# Substitutions in a nanobody against an A/B barrel protein

A tryptophan, the only one in the target, lay on a helix at the site examined here, where helices and β-strands presented a mixture of hydrophobic and polar side chains. The target was a stress-response A/B barrel domain-containing protein from Actinomycetes, and the binder was a nanobody of 125 residues. All the complexes were modelled, and the binding outcomes were predicted from them, not measured.

Target sequence: MTVHMGMLTLVETSTLADRESIRDGLEALVGVVPGLEKADVHFDLGLKDGNAALVFAMTFDSEESWRGYGAHPAHVAVIQERIAPVLASKSFVQIDGPLA

Starting nanobody: QVQLVESGGGVVQTGDSLMLSCTVSGHTSFIDKIGWFRQTPRKQREFVAAINVRSGSTIYGNSVKGRFTVSRDNAKNMVYLRMNSLKPEDTAVYFCAVLTVLAEDPRDARDYVYWGQGTQVTVSS

Predicted starting complex, target first:
Amino acid sequence: MTVHMGMLTLVETSTLADRESIRDGLEALVGVVPGLEKADVHFDLGLKDGNAALVFAMTFDSEESWRGYGAHPAHVAVIQERIAPVLASKSFVQIDGPLA
Amino acid sequence: QVQLVESGGGVVQTGDSLMLSCTVSGHTSFIDKIGWFRQTPRKQREFVAAINVRSGSTIYGNSVKGRFTVSRDNAKNMVYLRMNSLKPEDTAVYFCAVLTVLAEDPRDARDYVYWGQGTQVTVSS
């Protein structure tokens, strides 16, 4: 299994509703994107200034399924409609899964 | 919805220059870069160049560095590829495509979306 994990930093004007929209969009990809088995999305607690706004872990059944994810039309729609309008920066890693 | 259309291809001689255009239409706020790739029969698409649509920063493939220049006109929603000192090995179909704000590798064709139909460039000896 391959886990694609990321942290998104959002613009200062972003709201809780923006984070919820991103979470809902990423979770809805399960069962749509081939080989995507699980989407875990969590919001930062706000305990320290400068933290990313949210973290996600997208669990794929294989590295090949992950390679098809980036350009998948459903994923691109989430980027275009929910993420790009509020995105400031990002950081990603791919690791062996599952995470438990 | 985004659509990309390439134009400006043709038949030229070794040493000539040619400029390709990529017209970008539709919703563009999710775009980080516009990239140019080229393909010959029996080969995978080769990265040629990319430009960041906000900063104007550019990246070039090793085989074209110093000969090709990518540029943009955001008012017209156009990206250009100026190809100088053309060689027969530059003969290919040239495509433009979108790299989203979440994509990781500007040189990897698998990270690009909304590919144009391509324009043929043929460089004669």
């Amino acid at each position: 299994m391959t886990v694609h994990m990321g942290m998104l930093t959002l613009v200062e004007t972003s709201t809780l509703a923006d984070r919820e929209s991103i979470r809902d969009g990423l979770e809805a990809l399960v069962g749509v994107v081939p080989g995507l088995e699980k989407a875990d999305v969590h919001f930062d607690l706000g305990l320290k200034d400068g933290n990313a706004a949210l973290v996600f872990a997208m669990t794929f059944d294989s590295e090949e399924s992950w390679r098809g994810y980036g350009a998948h039309p459903a994923h691109v729609a989430v980027i275009q409609e929910r993420i790009a309008p509020v995105l400031a920066s990002k950081s990603f890693v791919q690791i062996d899964g599952p995470l438990a | 919805q985004v659509q990309l259309v390439e134009s400006g291809g043709g038949v030229v001689q070794t040493g000539d220059s040619l400029m390709l255009s990529c017209t970008v239409s539709g919703h563009t706020s999710f775009i980080d870069k516009i990239g140019w790739f080229r393909q010959t029969p029996r080969k995978q698409r080769e990265f040629v160049a990319a430009i960041n649509v906000r900063s104007g920063s550019t990246i070039y493939g090793n085989s074209v560095k110093g000969r090709f220049t990518v540029s943009r006109d955001n008012a017209k929603n156009m990206v250009y590829l100026r190809m100088n000192s053309l060689k027969p090995e530059d003969t290919a179909v040239y495509f433009c495509a979108v790299l989203t704000v979440l994509a990781e590798d500007p040189r990897d064709a698998r990270d690009y979306v909304y590919w144009g139909q391509g324009t043929q460039v043929t460089v004669s000896s």

Residues are numbered sequentially along each chain, without an antibody numbering scheme. The target's tryptophan was W66.

The starting nanobody made most of its contacts through CDR3. Its T100, V101 and L102 lay against a hydrophobic patch that included the target's I79, I83 and L87, while the backbone of V101 and A103 hydrogen-bonded to the target's K90. From CDR1, H27 and F30 met the target's Q80. Each candidate was built on, and compared with, the best design up to that point, called the reference. Every substitution was in the nanobody.

## S29G+E104P

S29, in CDR1, only grazed the target's A84. E104, in CDR3, rested on the target's F92 and hydrogen-bonded to Q94. With both replaced, affinity was predicted to decrease, and the starting design remained the reference.

P104 lay against the target's W66 instead, and G29 still grazed A84. Salt bridges appeared from the nanobody's D32, D108 and R110 to the target's K90, R67 and E64, respectively, but H27 and Y114 lost their packing. Proline cannot make the side-chain bond to Q94 and may have reshaped the loop, although the two substitutions could not be judged separately.

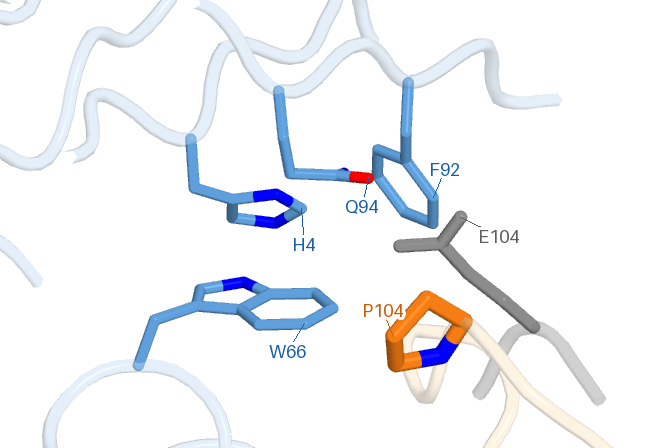
E104P near the target's W66, F92 and Q94, with the old side chain in gray, the new one in orange and target residues in blue. In every panel, a dashed line is a polar contact in that particular model; the text goes by what most predictions agree on, which may be fewer bonds.

## L102R

L102, in CDR3, was nestled among the target's I79, I83, L87, K90 and F92. The arginine variant was dropped, as it was predicted to bind far worse.

The model could not settle on a reliable complex. A largely hydrophobic pocket offers little compensation for stripping water from a charged group, which probably made arginine a poor fit.

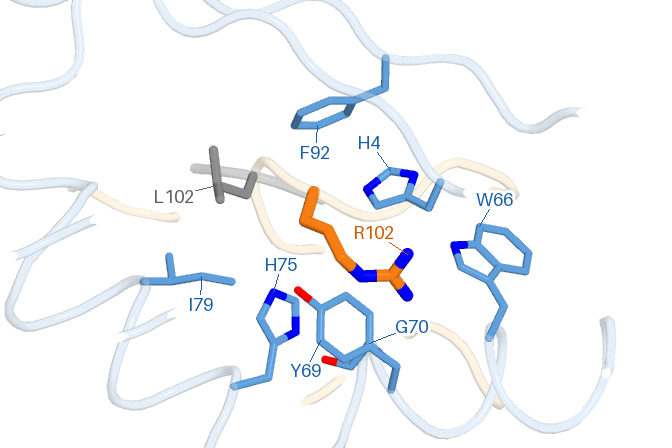
L102R with the target's W66, H75, I79 and F92.

## E104Q

E104 lay on the target's F92 and bonded to Q94. Replacing it with glutamine alone was expected to improve binding, and this candidate became the reference.

Q104 kept both interactions, so the contacts did not explain the gain. Glutamine has nearly the shape of glutamate without the charge, and a neutral amide may have been cheaper to shelter beside an aromatic ring.

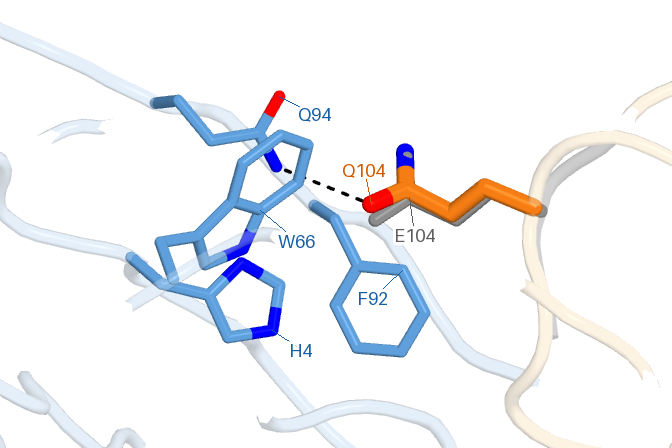
E104Q with the target's W66, F92 and Q94.

## R54K

R54, in CDR2, had no consistent contact with the target. Lysine here was predicted to be a neutral change and was not carried forward.

K54 also stayed clear of the target. A salt bridge appeared between the nanobody's D108 and the target's R67, with no evident benefit. Exchanging one positive side chain for another away from the interface probably altered little.

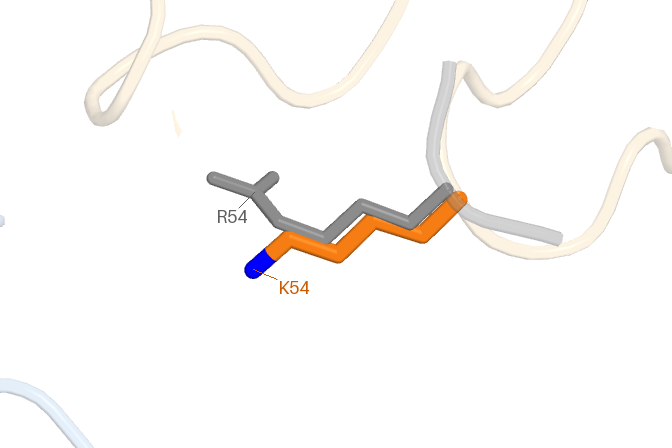
R54K, with no target residue close enough to be drawn.

## V101D

V101, in CDR3, leaned on the target's A84 and L87, and its backbone bonded to K90. The aspartate candidate was predicted to bind much more weakly than the reference and was discarded.

No dependable binding mode emerged. The nearby K90 might have seemed a partner for an acid, but the valine side chain had faced nonpolar residues, where a carboxylate would probably be poorly solvated.

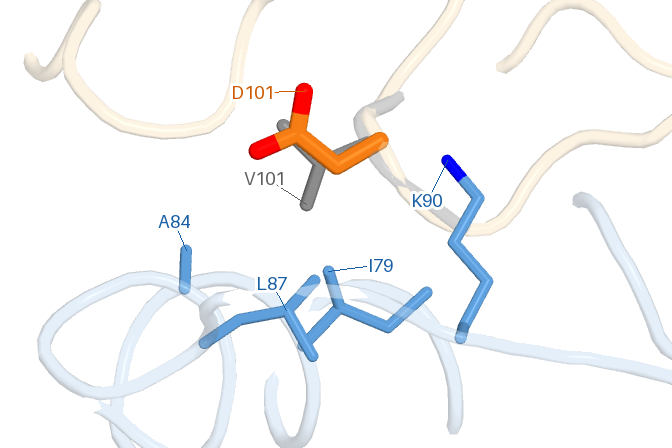
V101D laid onto the earlier design's pose, with the target's I79, A84, L87 and K90.

## F30G+L102F

F30, in CDR1, rested against the target's Q80, while L102 now touched the target's I79, I83, K90 and F92. The predictions suggested that this pair would make the binder far less potent, so neither substitution was kept.

F102 retained the leucine's contacts and also reached the target's L8 and F56, but G30 merely brushed A84. The backbone of the nanobody's H27 and S29 bonded to the target's Q80, and Q104 met W66. Losing the ring at position 30, crowding the pocket, or both could have outweighed these additions.

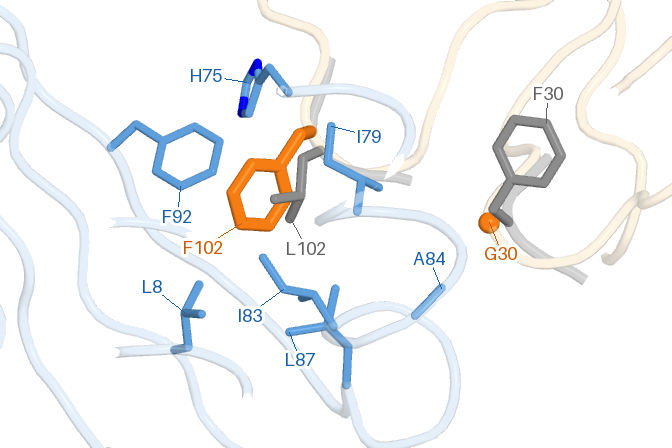
F30G+L102F with the target's L8, I79, I83, A84 and F92.

## L102Y+Y114V

L102 occupied the hydrophobic pocket, and Y114, later in CDR3, hydrogen-bonded to the target's Q80 in this reference. With tyrosine and valine in their places, predicted affinity fell sharply, and the reference stood.

The nanobody could not be placed with confidence. Tyrosine may have forced bulk and a hydroxyl into the pocket, and valine could not reproduce the bond to Q80, but their shares of the loss were unknown.

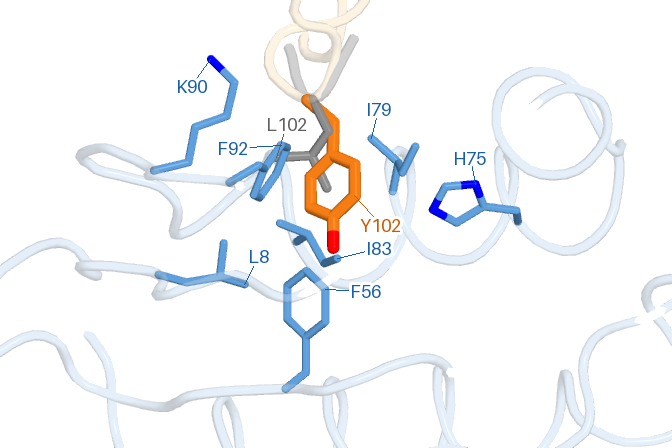
L102Y with the target's L8, F56, I79, I83 and F92.

## V101Y+Y114H

V101 lay against the target's A84 and L87, and Y114 bonded to Q80. The double variant was set aside, with far worse computed binding.

Again the modelled complex was too uncertain to interpret. Tyrosine may have been too large for the valine's place, or histidine too short and polar for position 114.

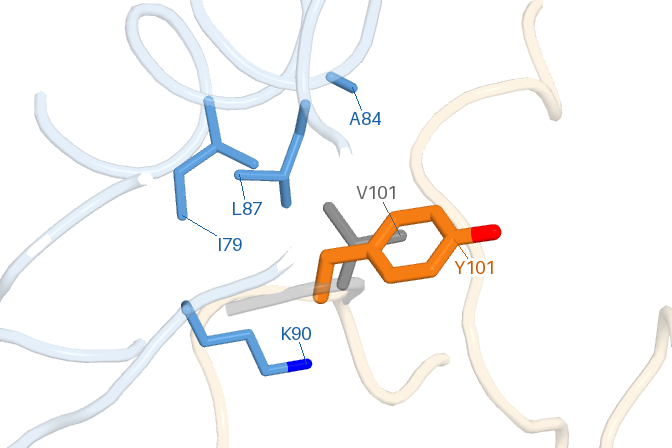
V101Y laid onto the earlier design's pose, with the target's I79, A84, L87 and K90.

## D32E+Y114F

D32, in CDR1, made no lasting contact with the target, while Y114 had its bond to the target's Q80. Together the substitutions were expected to strengthen binding, and both joined E104Q in the reference.

E32 formed a salt bridge with the target's K90, plausibly because its extra methylene gave it the reach. F114 gave up the hydrogen bond and settled against the target's V76 and Q80, a surface that may suit a plain ring. Either substitution, or both, could have supplied the gain.

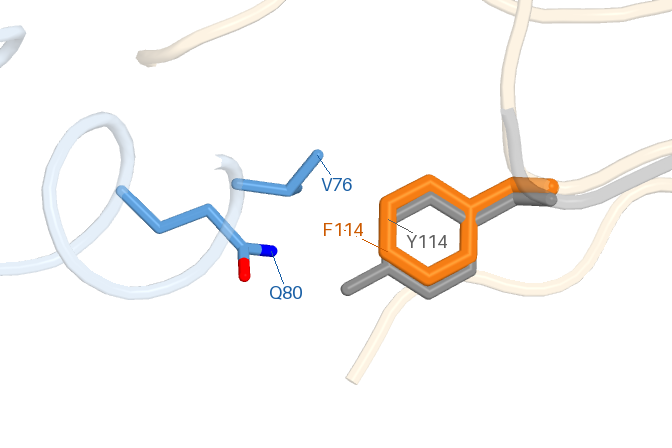
Y114F with the target's V76 and Q80.

## Q104E

Q104 sat on the target's F92 and bonded to Q94. Restoring glutamate was marked as a probable loss of affinity, so glutamine stayed.

E104 still touched F92 but no longer bonded to Q94. The amide had now been favored over the acid in two backgrounds, supporting the inference that a negative charge was unwelcome here.

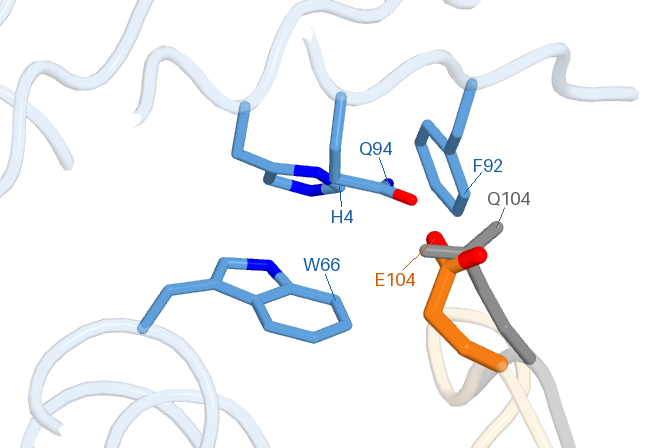
Q104E with the target's W66, F92 and Q94.

## S29Y

S29 made only glancing contact with the target's A84. The tyrosine candidate was predicted to bind more weakly than the reference and was not retained.

Y29 lay against the target's Q80, A84 and P85 and hydrogen-bonded to the backbone of Q80. These added contacts did not account for the decline, though fitting a large ring here may have strained CDR1.

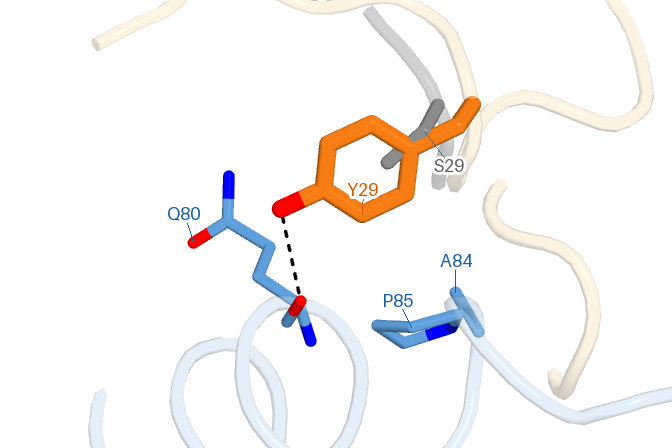
S29Y with the target's Q80, A84 and P85.

## F30S

F30 pressed against the target's Q80. Serine here was predicted to render the binder much less potent, and the reference was unchanged.

S30 still touched Q80 and even hydrogen-bonded to it. A small polar group apparently could not replace the broad ring, which may also have supported the loop's shape. This made F30G a plausible cause of the earlier F30G+L102F result and left F102 itself unjudged.

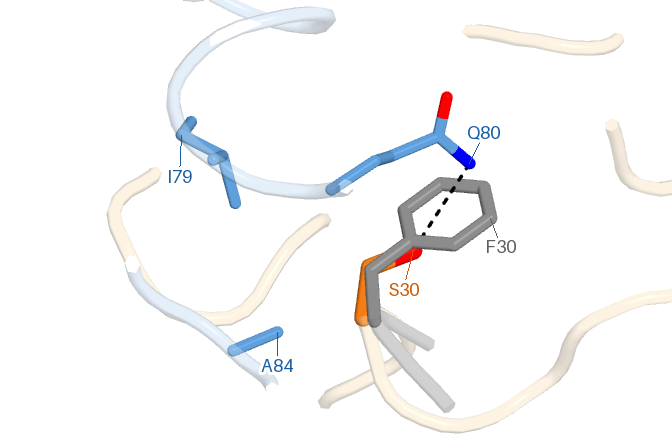
F30S with the target's I79, Q80 and A84.

## L102M

L102 contacted the target's I79, I83, K90 and F92. With methionine in its place, affinity was predicted to increase, and this candidate became the reference.

M102 kept I79, I83 and F92, left K90, and extended to the target's strand residues L8 and F56. Methionine is unbranched, flexible and nonpolar, so it probably filled the depth of the pocket without the charge of arginine or the rigidity of a ring.

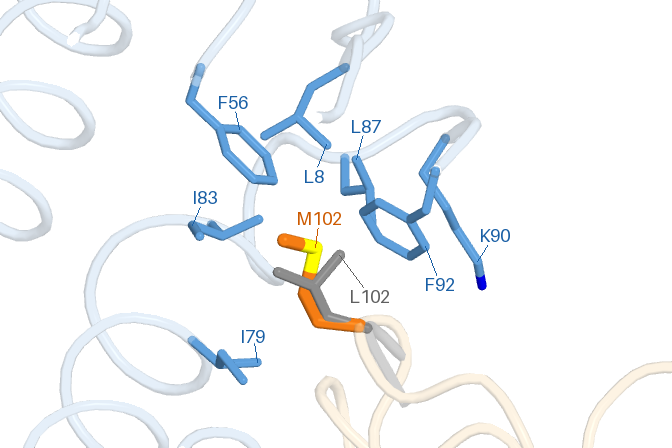
L102M with the target's L8, F56, I79, I83 and F92.

## F30R

F30 still lay against the target's Q80. The arginine variant was rejected, its predicted binding being far worse.

R30 bonded to the backbone of the target's Q80 and leaned on P85, while the nanobody's V113 gained contact with the target's V76. As with serine, a new hydrogen bond seemed a poor exchange for aromatic packing.

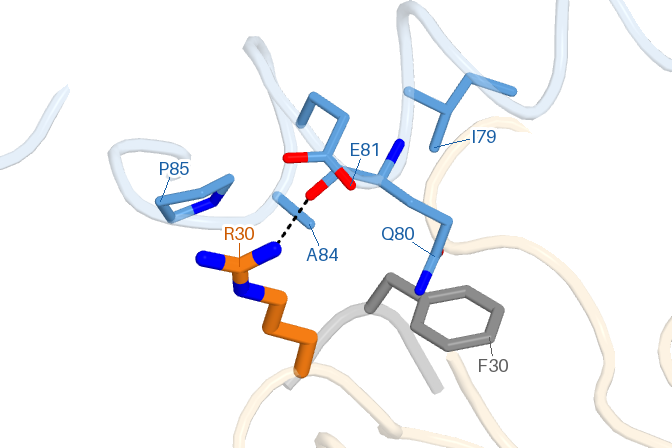
F30R with the target's Q80, E81, A84 and P85.

## S29D

S29 sat at the rim of the interface, just reaching the target's A84. Aspartate was expected to leave binding about as it was, so serine remained.

D29 only skimmed the target's A84 and P85. A small side chain here could probably stay in water, making its charge unimportant.

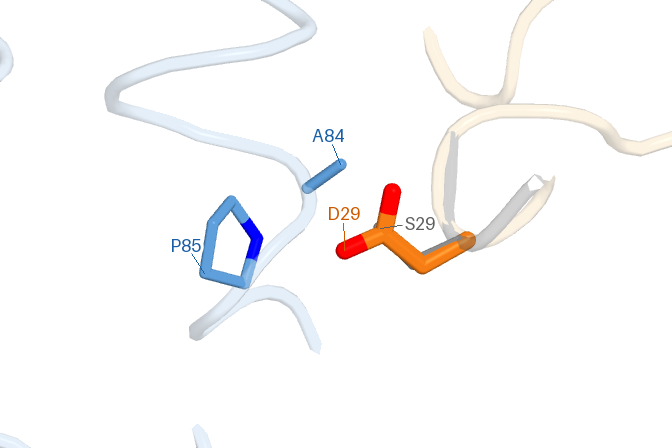
S29D with the target's A84 and P85.

## F30Y

The ring of F30 covered the target's Q80. Adding a hydroxyl was predicted to give a worse binder, and phenylalanine was retained.

Y30 stayed on Q80, but the nanobody's F114 lost its own contact with that residue. The penalty was smaller than with serine or arginine, suggesting that the ring preserved part of the fit while the hydroxyl disturbed the packing around it.

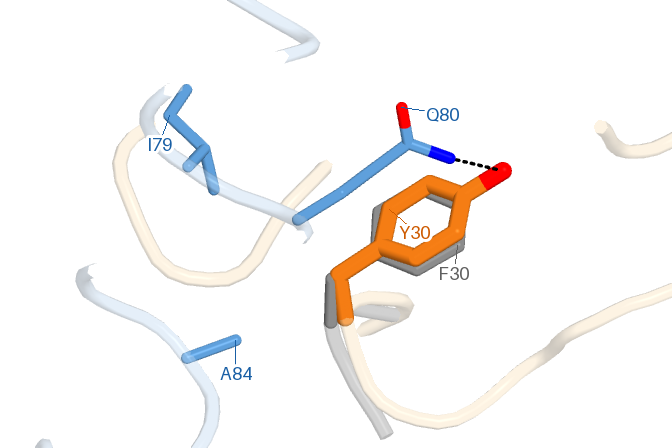
F30Y with the target's I79, Q80 and A84.

## Q104F+F114I

Q104 engaged the target's F92 and Q94, and F114 rested on the target's V76 and Q80. This candidate was computed to bind far more weakly than the reference and was not adopted.

F104 shifted to the target's H4, W66, Y69 and G70, while I114 had no stable contact. Both positions had lost their former partners, and the new packing by W66 apparently did not compensate. Neither substitution could be blamed alone.

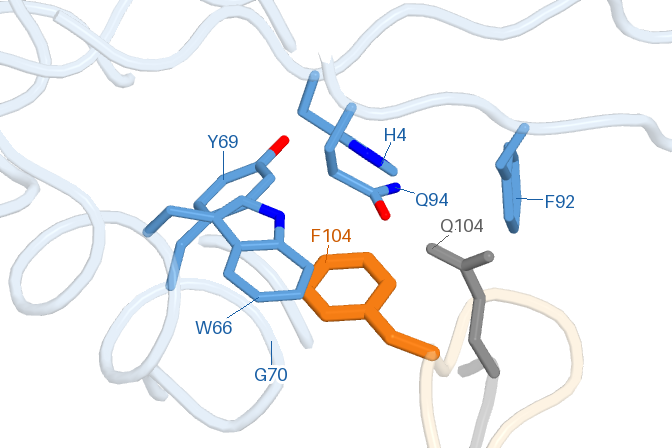
Q104F with the target's H4, W66, Y69, G70, F92 and Q94.

## Y112H+F114Y

Y112, in CDR3, lightly touched the target's A71, and F114 lay on the target's V76 and Q80. The pair was predicted to leave the binder less potent, so the reference was kept.

H112 remained marginal to A71. Y114 touched V76 and hydrogen-bonded to Q80 instead of packing on it. This was consistent with a preference for phenylalanine at 114, although H112 may have contributed.

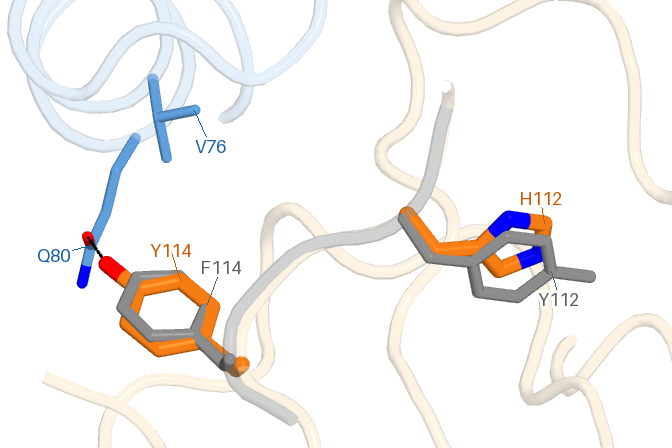
Y112H+F114Y with the target's V76 and Q80.

## The resulting design

The best design overall carried D32E+L102M+Q104, the last from E104Q, together with Y114F. It was predicted to bind far better than the starting nanobody, and its interface was modelled with confidence.

Final nanobody: QVQLVESGGGVVQTGDSLMLSCTVSGHTSFIEKIGWFRQTPRKQREFVAAINVRSGSTIYGNSVKGRFTVSRDNAKNMVYLRMNSLKPEDTAVYFCAVLTVMAQDPRDARDYVFWGQGTQVTVSS

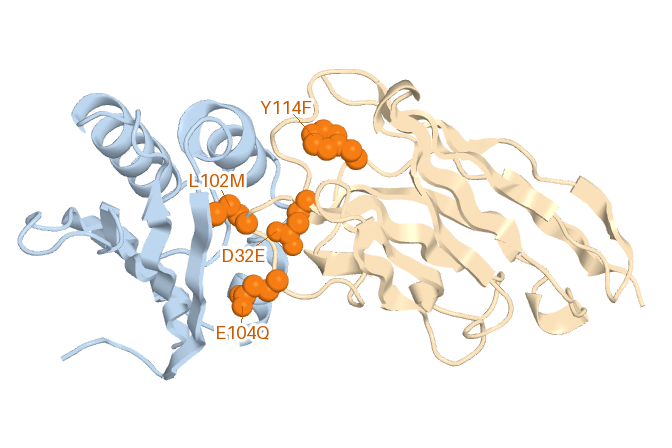
The final complex, with the target in pale blue, the nanobody in pale orange and the side chains that differ from the start as orange spheres.

## What this target wants from a binder

The predictions favored a flexible, nonpolar side chain at nanobody position 102, with methionine reaching into the pocket formed by the target's L8, F56, I79, I83 and F92. Beside it, they favored keeping a compact valine at 101 against A84 and L87, with its backbone bonded to K90. Position 104 did best with a neutral amide that could lie on the target's F92 and bond to Q94.

Around the target's Q80, the predictions favored phenylalanine at nanobody position 30. They also favored phenylalanine at 114, against V76 and Q80, and glutamate at 32, paired with K90, although those two were gained only together. Positions 29 and 54 tolerated the modest changes S29D and R54K without predicted benefit.

The predictions argued against aspartate at 101, arginine at 102, glutamate at 104, a bulky ring at 29 and polar replacements at 30. Extra hydrogen bonds or contacts were not enough in themselves, since several candidates gained them while their predicted binding fell.